Antibody Fv variants against a DUF4351 domain-containing protein

The Fv covered a largely polar surface of a DUF4351 domain-containing protein from Massilimicrobiota timonensis: a short loop, the helix following it, and part of the C-terminal region. The target sequence may represent only one domain. All structures and binding outcomes here were computed, and none was measured.

Target: MCQAIRDYGKENLNKGKSIGRNEGIIQTLIKLLKSKLGHLSKDTLATIQSCTQEQLDSLTVHIFDINSEEDIFQFIL

Starting design: VH: QVQLQQSAAELARPGASVKMSCKASGYTFDSRPIHWIKQRPGQGLEWIGYILPNGGYTEYNQKFRDKTTLTADKSSSTAYMQLSSLTSEDSAVYYCARLGNPSSFSGYWGQGTLVTVSA VL: QAVVTQESALTTSPGETVTLTCRSSTGADPTSQAFNWVQEKPDHLFTGLIGGNNKRVPGVPARFSGSLIGDKAALTITGAQTEDEAIYFCALDTDTDFVFGGGTKLTVL

Computed backbone of the complex, before any changes:
Amino acid sequence: MCQAIRDYGKENLNKGKSIGRNEGIIQTLIKLLKSKLGHLSKDTLATIQSCTQEQLDSLTVHIFDINSEEDIFQFIL
Amino acid sequence: QVQLQQSAAELARPGASVKMSCKASGYTFDSRPIHWIKQRPGQGLEWIGYILPNGGYTEYNQKFRDKTTLTADKSSSTAYMQLSSLTSEDSAVYYCARLGNPSSFSGYWGQGTLVTVSA
Amino acid sequence: QAVVTQESALTTSPGETVTLTCRSSTGADPTSQAFNWVQEKPDHLFTGLIGGNNKRVPGVPARFSGSLIGDKAALTITGAQTEDEAIYFCALDTDTDFVFGGGTKLTVL
Repeated sequence: MCQAIRDYGKENLNKGKSIGRNEGIIQTLIKLLKSKLGHLSKDTLATIQSCTQEQLDSLTVHIFDINSEEDIFQFIL
Repeated sequence: QVQLQQSAAELARPGASVKMSCKASGYTFDSRPIHWIKQRPGQGLEWIGYILPNGGYTEYNQKFRDKTTLTADKSSSTAYMQLSSLTSEDSAVYYCARLGNPSSFSGYWGQGTLVTVSA
Repeated sequence: QAVVTQESALTTSPGETVTLTCRSSTGADPTSQAFNWVQEKPDHLFTGLIGGNNKRVPGVPARFSGSLIGDKAALTITGAQTEDEAIYFCALDTDTDFVFGGGTKLTVL
């Protein structure tokens, strides 16, 4: 009983940290991309919102290679 | 080529629910949103919302938030829309569509699903 | 809530250049929003034409072009053809909304 409760608590905390980090990265990338490209379409916004951490890392690393909305999709394949 | 095949017409009573489908082919289903649009005679077109099948991310027009539920099944490449608590105002043709930024996969609409709500 | 307004009907002839317009109560600033264009042919046949104000969907004939003119979005058909007779909807894309205009019925005689 007590051990299972502690294990459940640690698992939920770690999941919360990962979700929070991804959300912060997503919002930052959206701001940067809007600064580069202007208005982002609903397809583009939805795609960024659903990116994995690996995909977000790819967008971050290649931010200076993104010059159109179409370029975004190339770096999250 | 991209195709969006929608389920057959629905006849339902007030207060019931209906769930319609949109089967996608010819592109990577997970990676792009499926939008849903309502068309009533004399009311034009209304955007309902979208679902991104990867992760199930959704956005709804506030008018439809309490009326509609969008889901997707990646294994069958099918998006679903459920309408609840049906009234005569829900009688319309409903479309699934690829919208947004232009690409080889944008601009395709399903053939529509007619929903008729009748007492 | 944005209000998107289009001409209700226009008539042109084969070979003519015709321009359909679309105005939003939110203006036309391309940094915060974009206009899309969709064609409806008989029996609910919908096809996307233009996204992002001026980006032609692949496969759409080159006679269709989109632009911003003053405070309006415009769809121009250069050299209209009889098969272009259809209803044309513009749609406004903002961060939070997607709003259709009432549609313009184009007749080609």

Numbering ran sequentially along each chain. At the start, the light chain lay against target Lys34 and His39, the heavy chain reached Asp43, Ala46, Glu69, Glu70 and Phe73, and both met Lys42. Each variant was built on and compared with the reference, the best design up to that point.

1. Heavy-chain L52Y and P102L were combined with light-chain S32D. Leu52 had packed on target Ala46, Pro102 had grazed Glu70, and the Ser32 backbone had hydrogen-bonded to His39. Predicted affinity fell. Asp32 kept that bond and Leu102 met target Glu69, but heavy-chain Asn101 lost Glu69 and Glu70. Tyr52 lay on target Thr47 and Ser50 instead, perhaps too large for the place over Ala46.

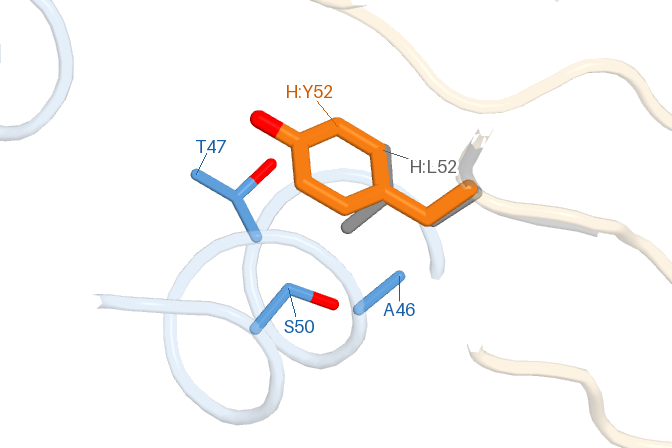
Heavy-chain L52Y near target Ala46, Thr47 and Ser50, with the old side chain gray, the new one orange and target residues blue. Each close-up shows one of several predicted models, with close polar atoms joined by dashes; the text counts only contacts that most of the models share.

2. Heavy-chain L52T came with light-chain T31I and S32A. Leu52 had rested on target Ala46, while Thr31 had brushed Gly38 and His39 and Ser32 had bonded to His39. The set was predicted to be harmless, and the reference stayed. Thr52 and Ile31 made only faint contact, but heavy-chain Pro33 picked up target Ala46, possibly compensating. Ala32 preserved the backbone bond, which needed no serine hydroxyl.

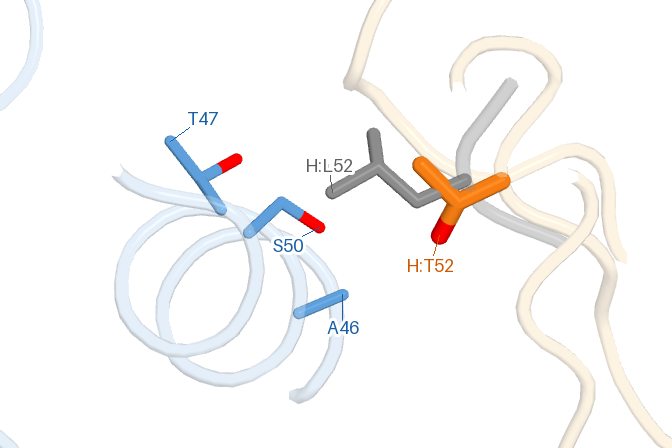
Heavy-chain L52T with target Ala46, Thr47 and Ser50.

3. The substitutions were heavy-chain P33A and G100V and light-chain Q33H. Pro33 had packed on target Asp43, Gly100 had skimmed Ser41 and Asp43, and Gln33 had just reached His39. This variant scored below the reference. His33 remained peripheral, Ala33 scarcely met Asp43, and Val100 had no stable contact. Bonds to target Lys42 and Glu70 also disappeared, suggesting a looser fit around the start of the helix.

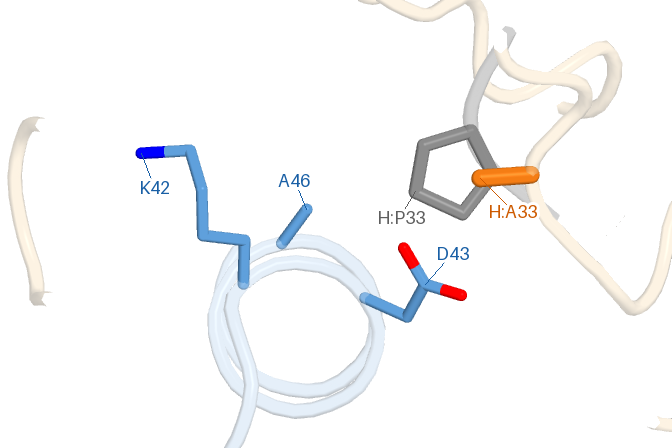
Heavy-chain P33A beside target Lys42, Asp43 and Ala46.

4. Heavy-chain P102K was paired with light-chain D95T. Pro102 had lain at the edge of target Glu70; Asp95 had formed a salt bridge with Lys34 and a backbone bond to Lys42. Predicted affinity was far lower, and the complex could not be modelled reliably. Threonine could not supply the charge for that bridge, a plausible cause, although Lys102 may have contributed.

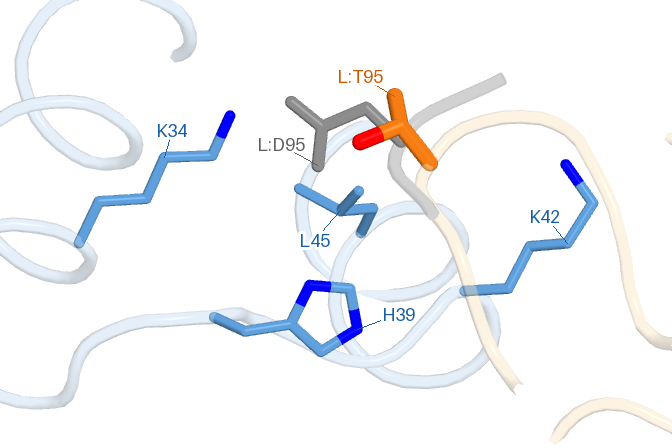
Light-chain D95T with target Lys34, His39, Lys42 and Leu45.

5. Heavy-chain P33Y and N54I replaced the proline against target Asp43 and an asparagine that only brushed Ser50. The pair was predicted to impair binding. No dependable binding position emerged, so the new contacts were unknown. A tyrosine ring may have been too bulky for the space proline occupied.

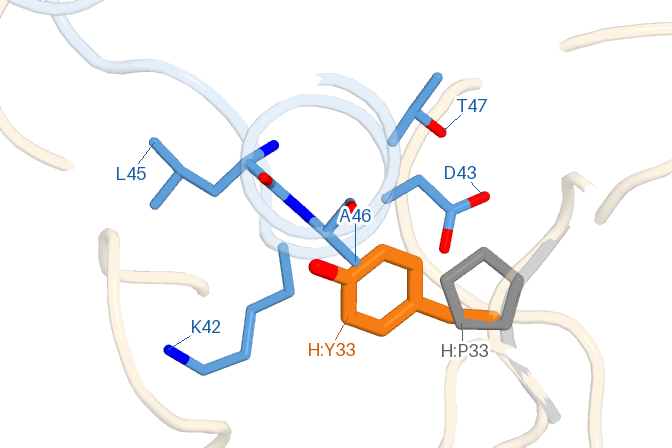
Heavy-chain P33Y laid onto the earlier design's pose, near target Lys42, Asp43, Leu45, Ala46 and Thr47.

6. Heavy-chain S31R and P102G changed two marginal residues: Ser31 had grazed target Thr47 and Phe73, and Pro102 had grazed Glu70. Predicted affinity rose, and both substitutions entered the reference. The Arg31 backbone hydrogen-bonded to Thr47, while Gly102 made no lasting contact and heavy-chain Asn101 lost its bond to Glu70. The new bond or a more flexible CDR-H3 could have helped, but neither substitution was tested alone.

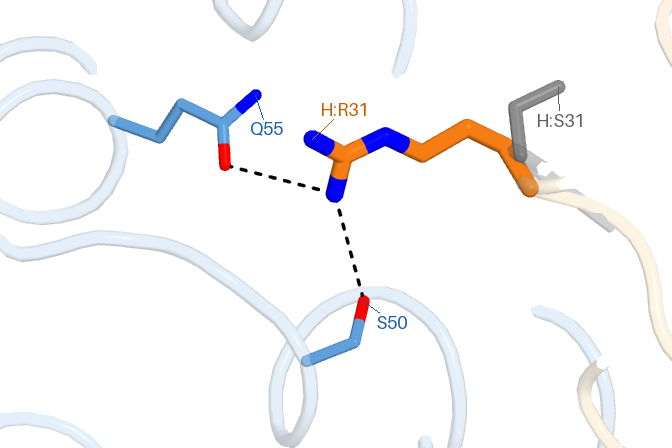
Heavy-chain S31R with target Ser50 and Gln55.

7. Heavy-chain Y57I accompanied light-chain T96D. In this reference, Tyr57 had only slight contact with target Gln49, and Thr96 with Lys42. The variant scored above the reference and replaced it. Ile57 packed on target Ser50, heavy-chain Arg31 reached Leu77, and heavy-chain Glu59 gained a salt bridge to Lys42, though other Lys42 contacts were lost. Compact isoleucine may have fitted the helix better. Asp96 stayed peripheral but could have added attraction for the lysine.

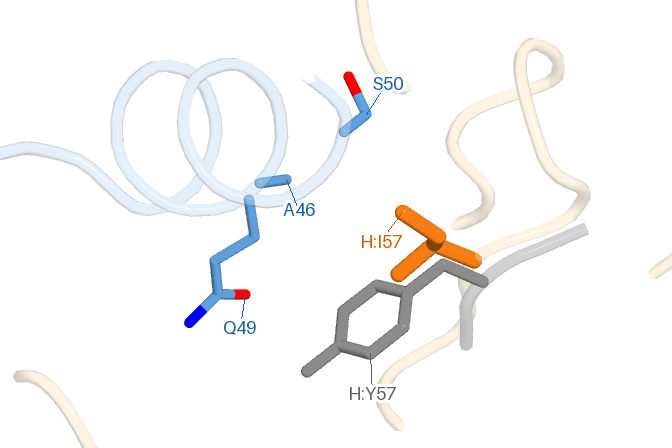
Heavy-chain Y57I against target Ala46, Gln49 and Ser50.

8. Heavy-chain N54K and F105P were made with light-chain T31S. Asn54 had brushed target Ser50, Phe105 had no regular contact, and Thr31 had skimmed Gly38 and His39. Together they were predicted to improve binding, and all were carried forward. Lys54 packed on Ser50 and hydrogen-bonded to target Gln55, Ser31 bonded backbone to backbone with His39, and Pro105 stayed off the target. Heavy-chain Gly100 gained a backbone bond to target Asp43, while heavy-chain Arg98 lost its bridge to Asp43 and Arg31 its bond to Thr47. Lysine's reach and serine's smaller size may both have helped.

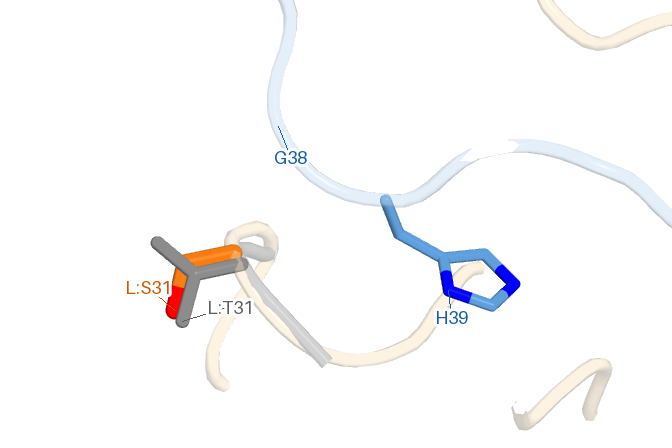
Light-chain T31S beside target Gly38 and His39.

9. Light-chain A34L and D93W were tested together. Ala34 had just touched target His39, whereas Asp93 had hydrogen-bonded to His39 and Lys42 and formed a salt bridge with the latter. Predicted affinity fell sharply, with no trustworthy model of the complex. Replacing a small, well-connected acid with a large neutral ring was the likelier cause.

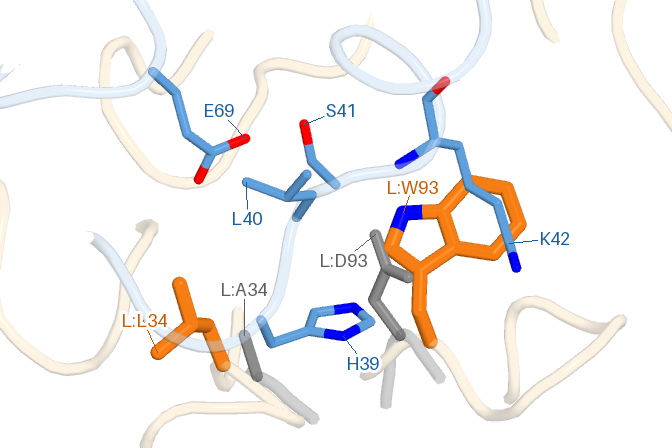
Light-chain D93W and A34L laid onto the earlier design's pose, with target His39, Leu40, Ser41, Lys42 and Glu69.

10. Heavy-chain E59I was joined by light-chain S31G. Glu59 had packed on and formed a salt bridge with target Lys42, and Ser31 had bonded to the His39 backbone. The variant scored far below the reference. Ile59 made no sustained contact, and Gly31 only grazed target Gly38 and His39. Lys42 had lost a charge partner, and glycine may have loosened CDR-L1.

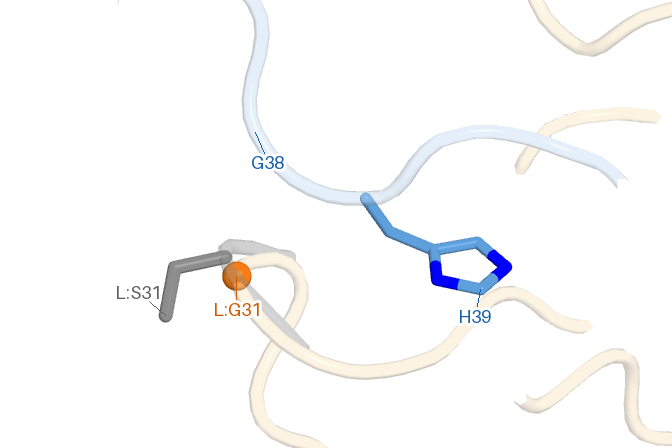
Light-chain S31G near target Gly38 and His39.

11. Heavy-chain R31K and P33D went in with light-chain D93E. Arg31 had packed on target Phe73 and Leu77, Pro33 on Asp43, and Asp93 had engaged His39 and Lys42. The combination was predicted to be very harmful, and its placement on the target was uncertain. Asp33 may have repelled target Asp43, and Glu93, despite its charge, may have been too long for the bonds aspartate made.

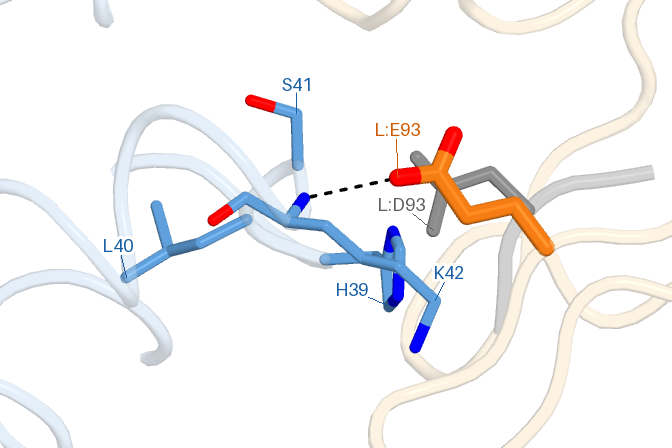
Light-chain D93E with target His39, Leu40, Ser41 and Lys42.

12. Heavy-chain G100D and N101S altered neighbours in CDR-H3. The Gly100 backbone had bonded to target Asp43, and Asn101 had packed on Glu69 and bonded to Glu70. Predicted affinity was much lower. Both new residues made only glancing contact, and heavy-chain Arg32 lost its salt bridge to Glu70. As with valine earlier, any side chain at position 100 may have disturbed the loop; this one also put an acid beside an acid.

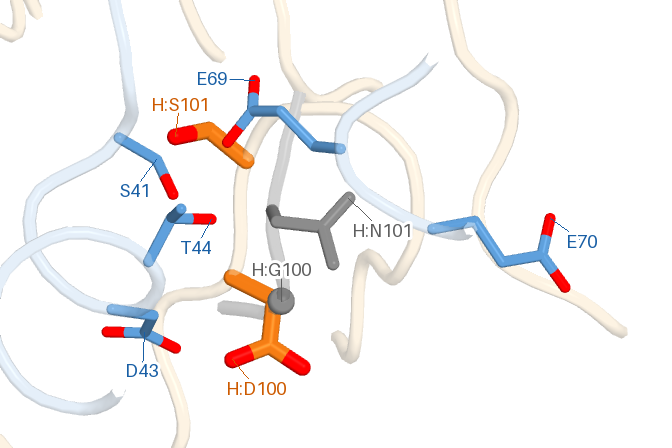
Heavy-chain N101S and G100D with target Ser41, Asp43, Thr44, Glu69 and Glu70.

13. Light-chain S31I and T94P replaced residues whose backbones had bonded to target His39 and Lys42, respectively. The pair was predicted to impair binding severely. Both bonds survived, although light-chain Ser32 lost its bond to His39, so the contacts did little to explain the size of the drop. Ile31 had been tolerated in variant 2, on an earlier reference, which cast some suspicion on the rigid proline.

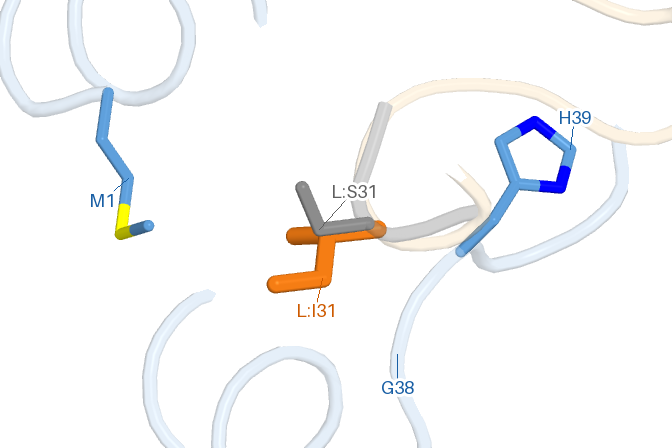
Light-chain S31I, with the old binder laid onto the new pose, near target Met1, Gly38 and His39.

14. Heavy-chain I57M and G100L were combined with light-chain D95Y. Ile57 had packed on target Gln49 and Ser50, Gly100 had bonded to Asp43, and Asp95 had bridged to Lys34 and bonded to Lys42. Predicted affinity fell a long way. Met57 lay on target Ala46 and Gln49, Leu100 had no persistent contact, and Tyr95 packed on Lys34, His39 and Leu45. The added packing apparently could not replace the lost polar bonds and thinner heavy-chain packing around Lys42.

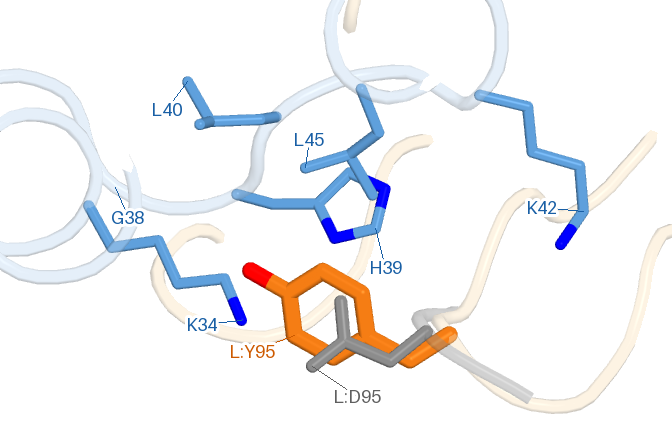
Light-chain D95Y among target Lys34, Gly38, His39, Leu40, Lys42 and Leu45.

15. Heavy-chain K54H and S103G were introduced together. Lys54 had contacted target Ser50 and Gln55, and Ser103 had hydrogen-bonded to the backbone of Glu69 and Glu70. The result scored below the reference. His54 only brushed Ser50, and Gly103 only brushed the glutamates. Histidine was probably too short to reach Gln55, and glycine had no hydroxyl to offer.

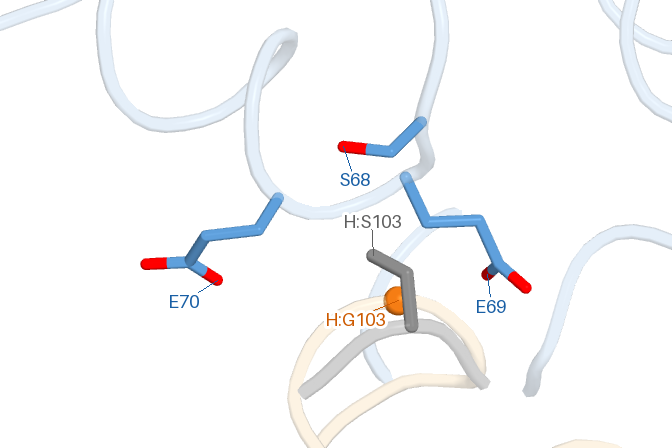
Heavy-chain S103G beside target Ser68, Glu69 and Glu70.

16. Heavy-chain S104G was paired with light-chain F98L. Ser104 had packed on target Glu70, and Phe98 on Lys42. Predicted affinity was lower. Both smaller residues kept only faint contact, and the CDR-H3 bonds to target Glu69 and Glu70 rearranged. Heavy-chain Arg98 regained its bridge to target Asp43, which seemingly did not offset the lost packing.

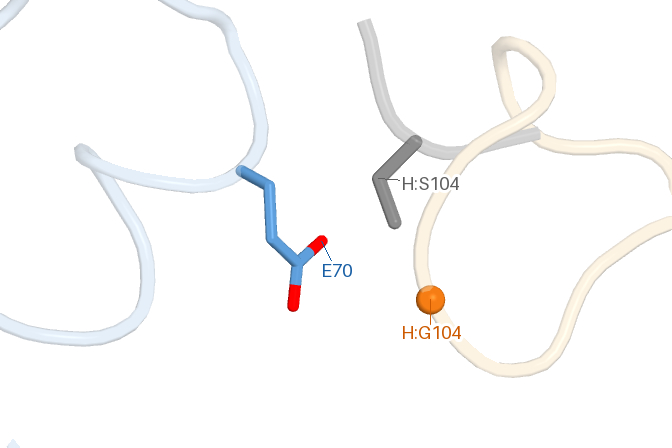
Heavy-chain S104G, with the old binder laid onto the new pose, next to target Glu70.

Variant 8 was the best design overall. It carried heavy-chain S31R, N54K, Y57I, P102G and F105P and light-chain T31S and T96D. Its predicted affinity was far higher than that of the starting design, and its interface was modelled with confidence.

Final design: VH: QVQLQQSAAELARPGASVKMSCKASGYTFDRRPIHWIKQRPGQGLEWIGYILPKGGITEYNQKFRDKTTLTADKSSSTAYMQLSSLTSEDSAVYYCARLGNGSSPSGYWGQGTLVTVSA VL: QAVVTQESALTTSPGETVTLTCRSSTGADPSSQAFNWVQEKPDHLFTGLIGGNNKRVPGVPARFSGSLIGDKAALTITGAQTEDEAIYFCALDTDDDFVFGGGTKLTVL

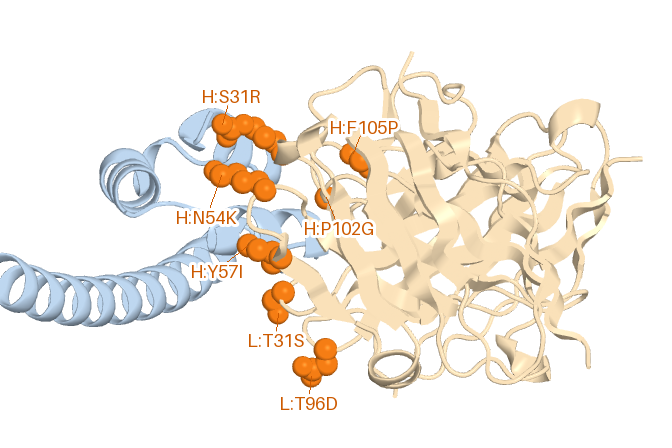
The whole final complex, with the target pale blue, the binder pale orange and side chains that differ from the start as orange spheres.

Because substitutions always came in groups, preferences at single positions remained inferences. The predictions favored an acidic setting for target Lys34, His39 and Lys42: light-chain Asp93 and Asp95 and heavy-chain Glu59, with light-chain Phe98 and heavy-chain Tyr50 packed against Lys42. Light-chain positions 30 to 32 held target His39 through their backbones, with serine favored at 31.

Along the target helix, the predictions favored heavy-chain Pro33 against Asp43, a modest side chain at 52 over Ala46, isoleucine at 57 against Gln49 and Ser50, and a long lysine at 54 reaching Gln55. Near the target's C-terminus, they favored heavy-chain Arg31 on Phe73 and Leu77, Arg32 paired with Glu70, and a small, polar CDR-H3 with glycines at 100 and 102, Asn101, Ser103 and Ser104.

The changes to avoid, on these predictions, were removing or lengthening the acids around the target lysines, placing an acid beside target Asp43, replacing heavy-chain Pro33 or Gly100, and exchanging polar bonds for bulky packing.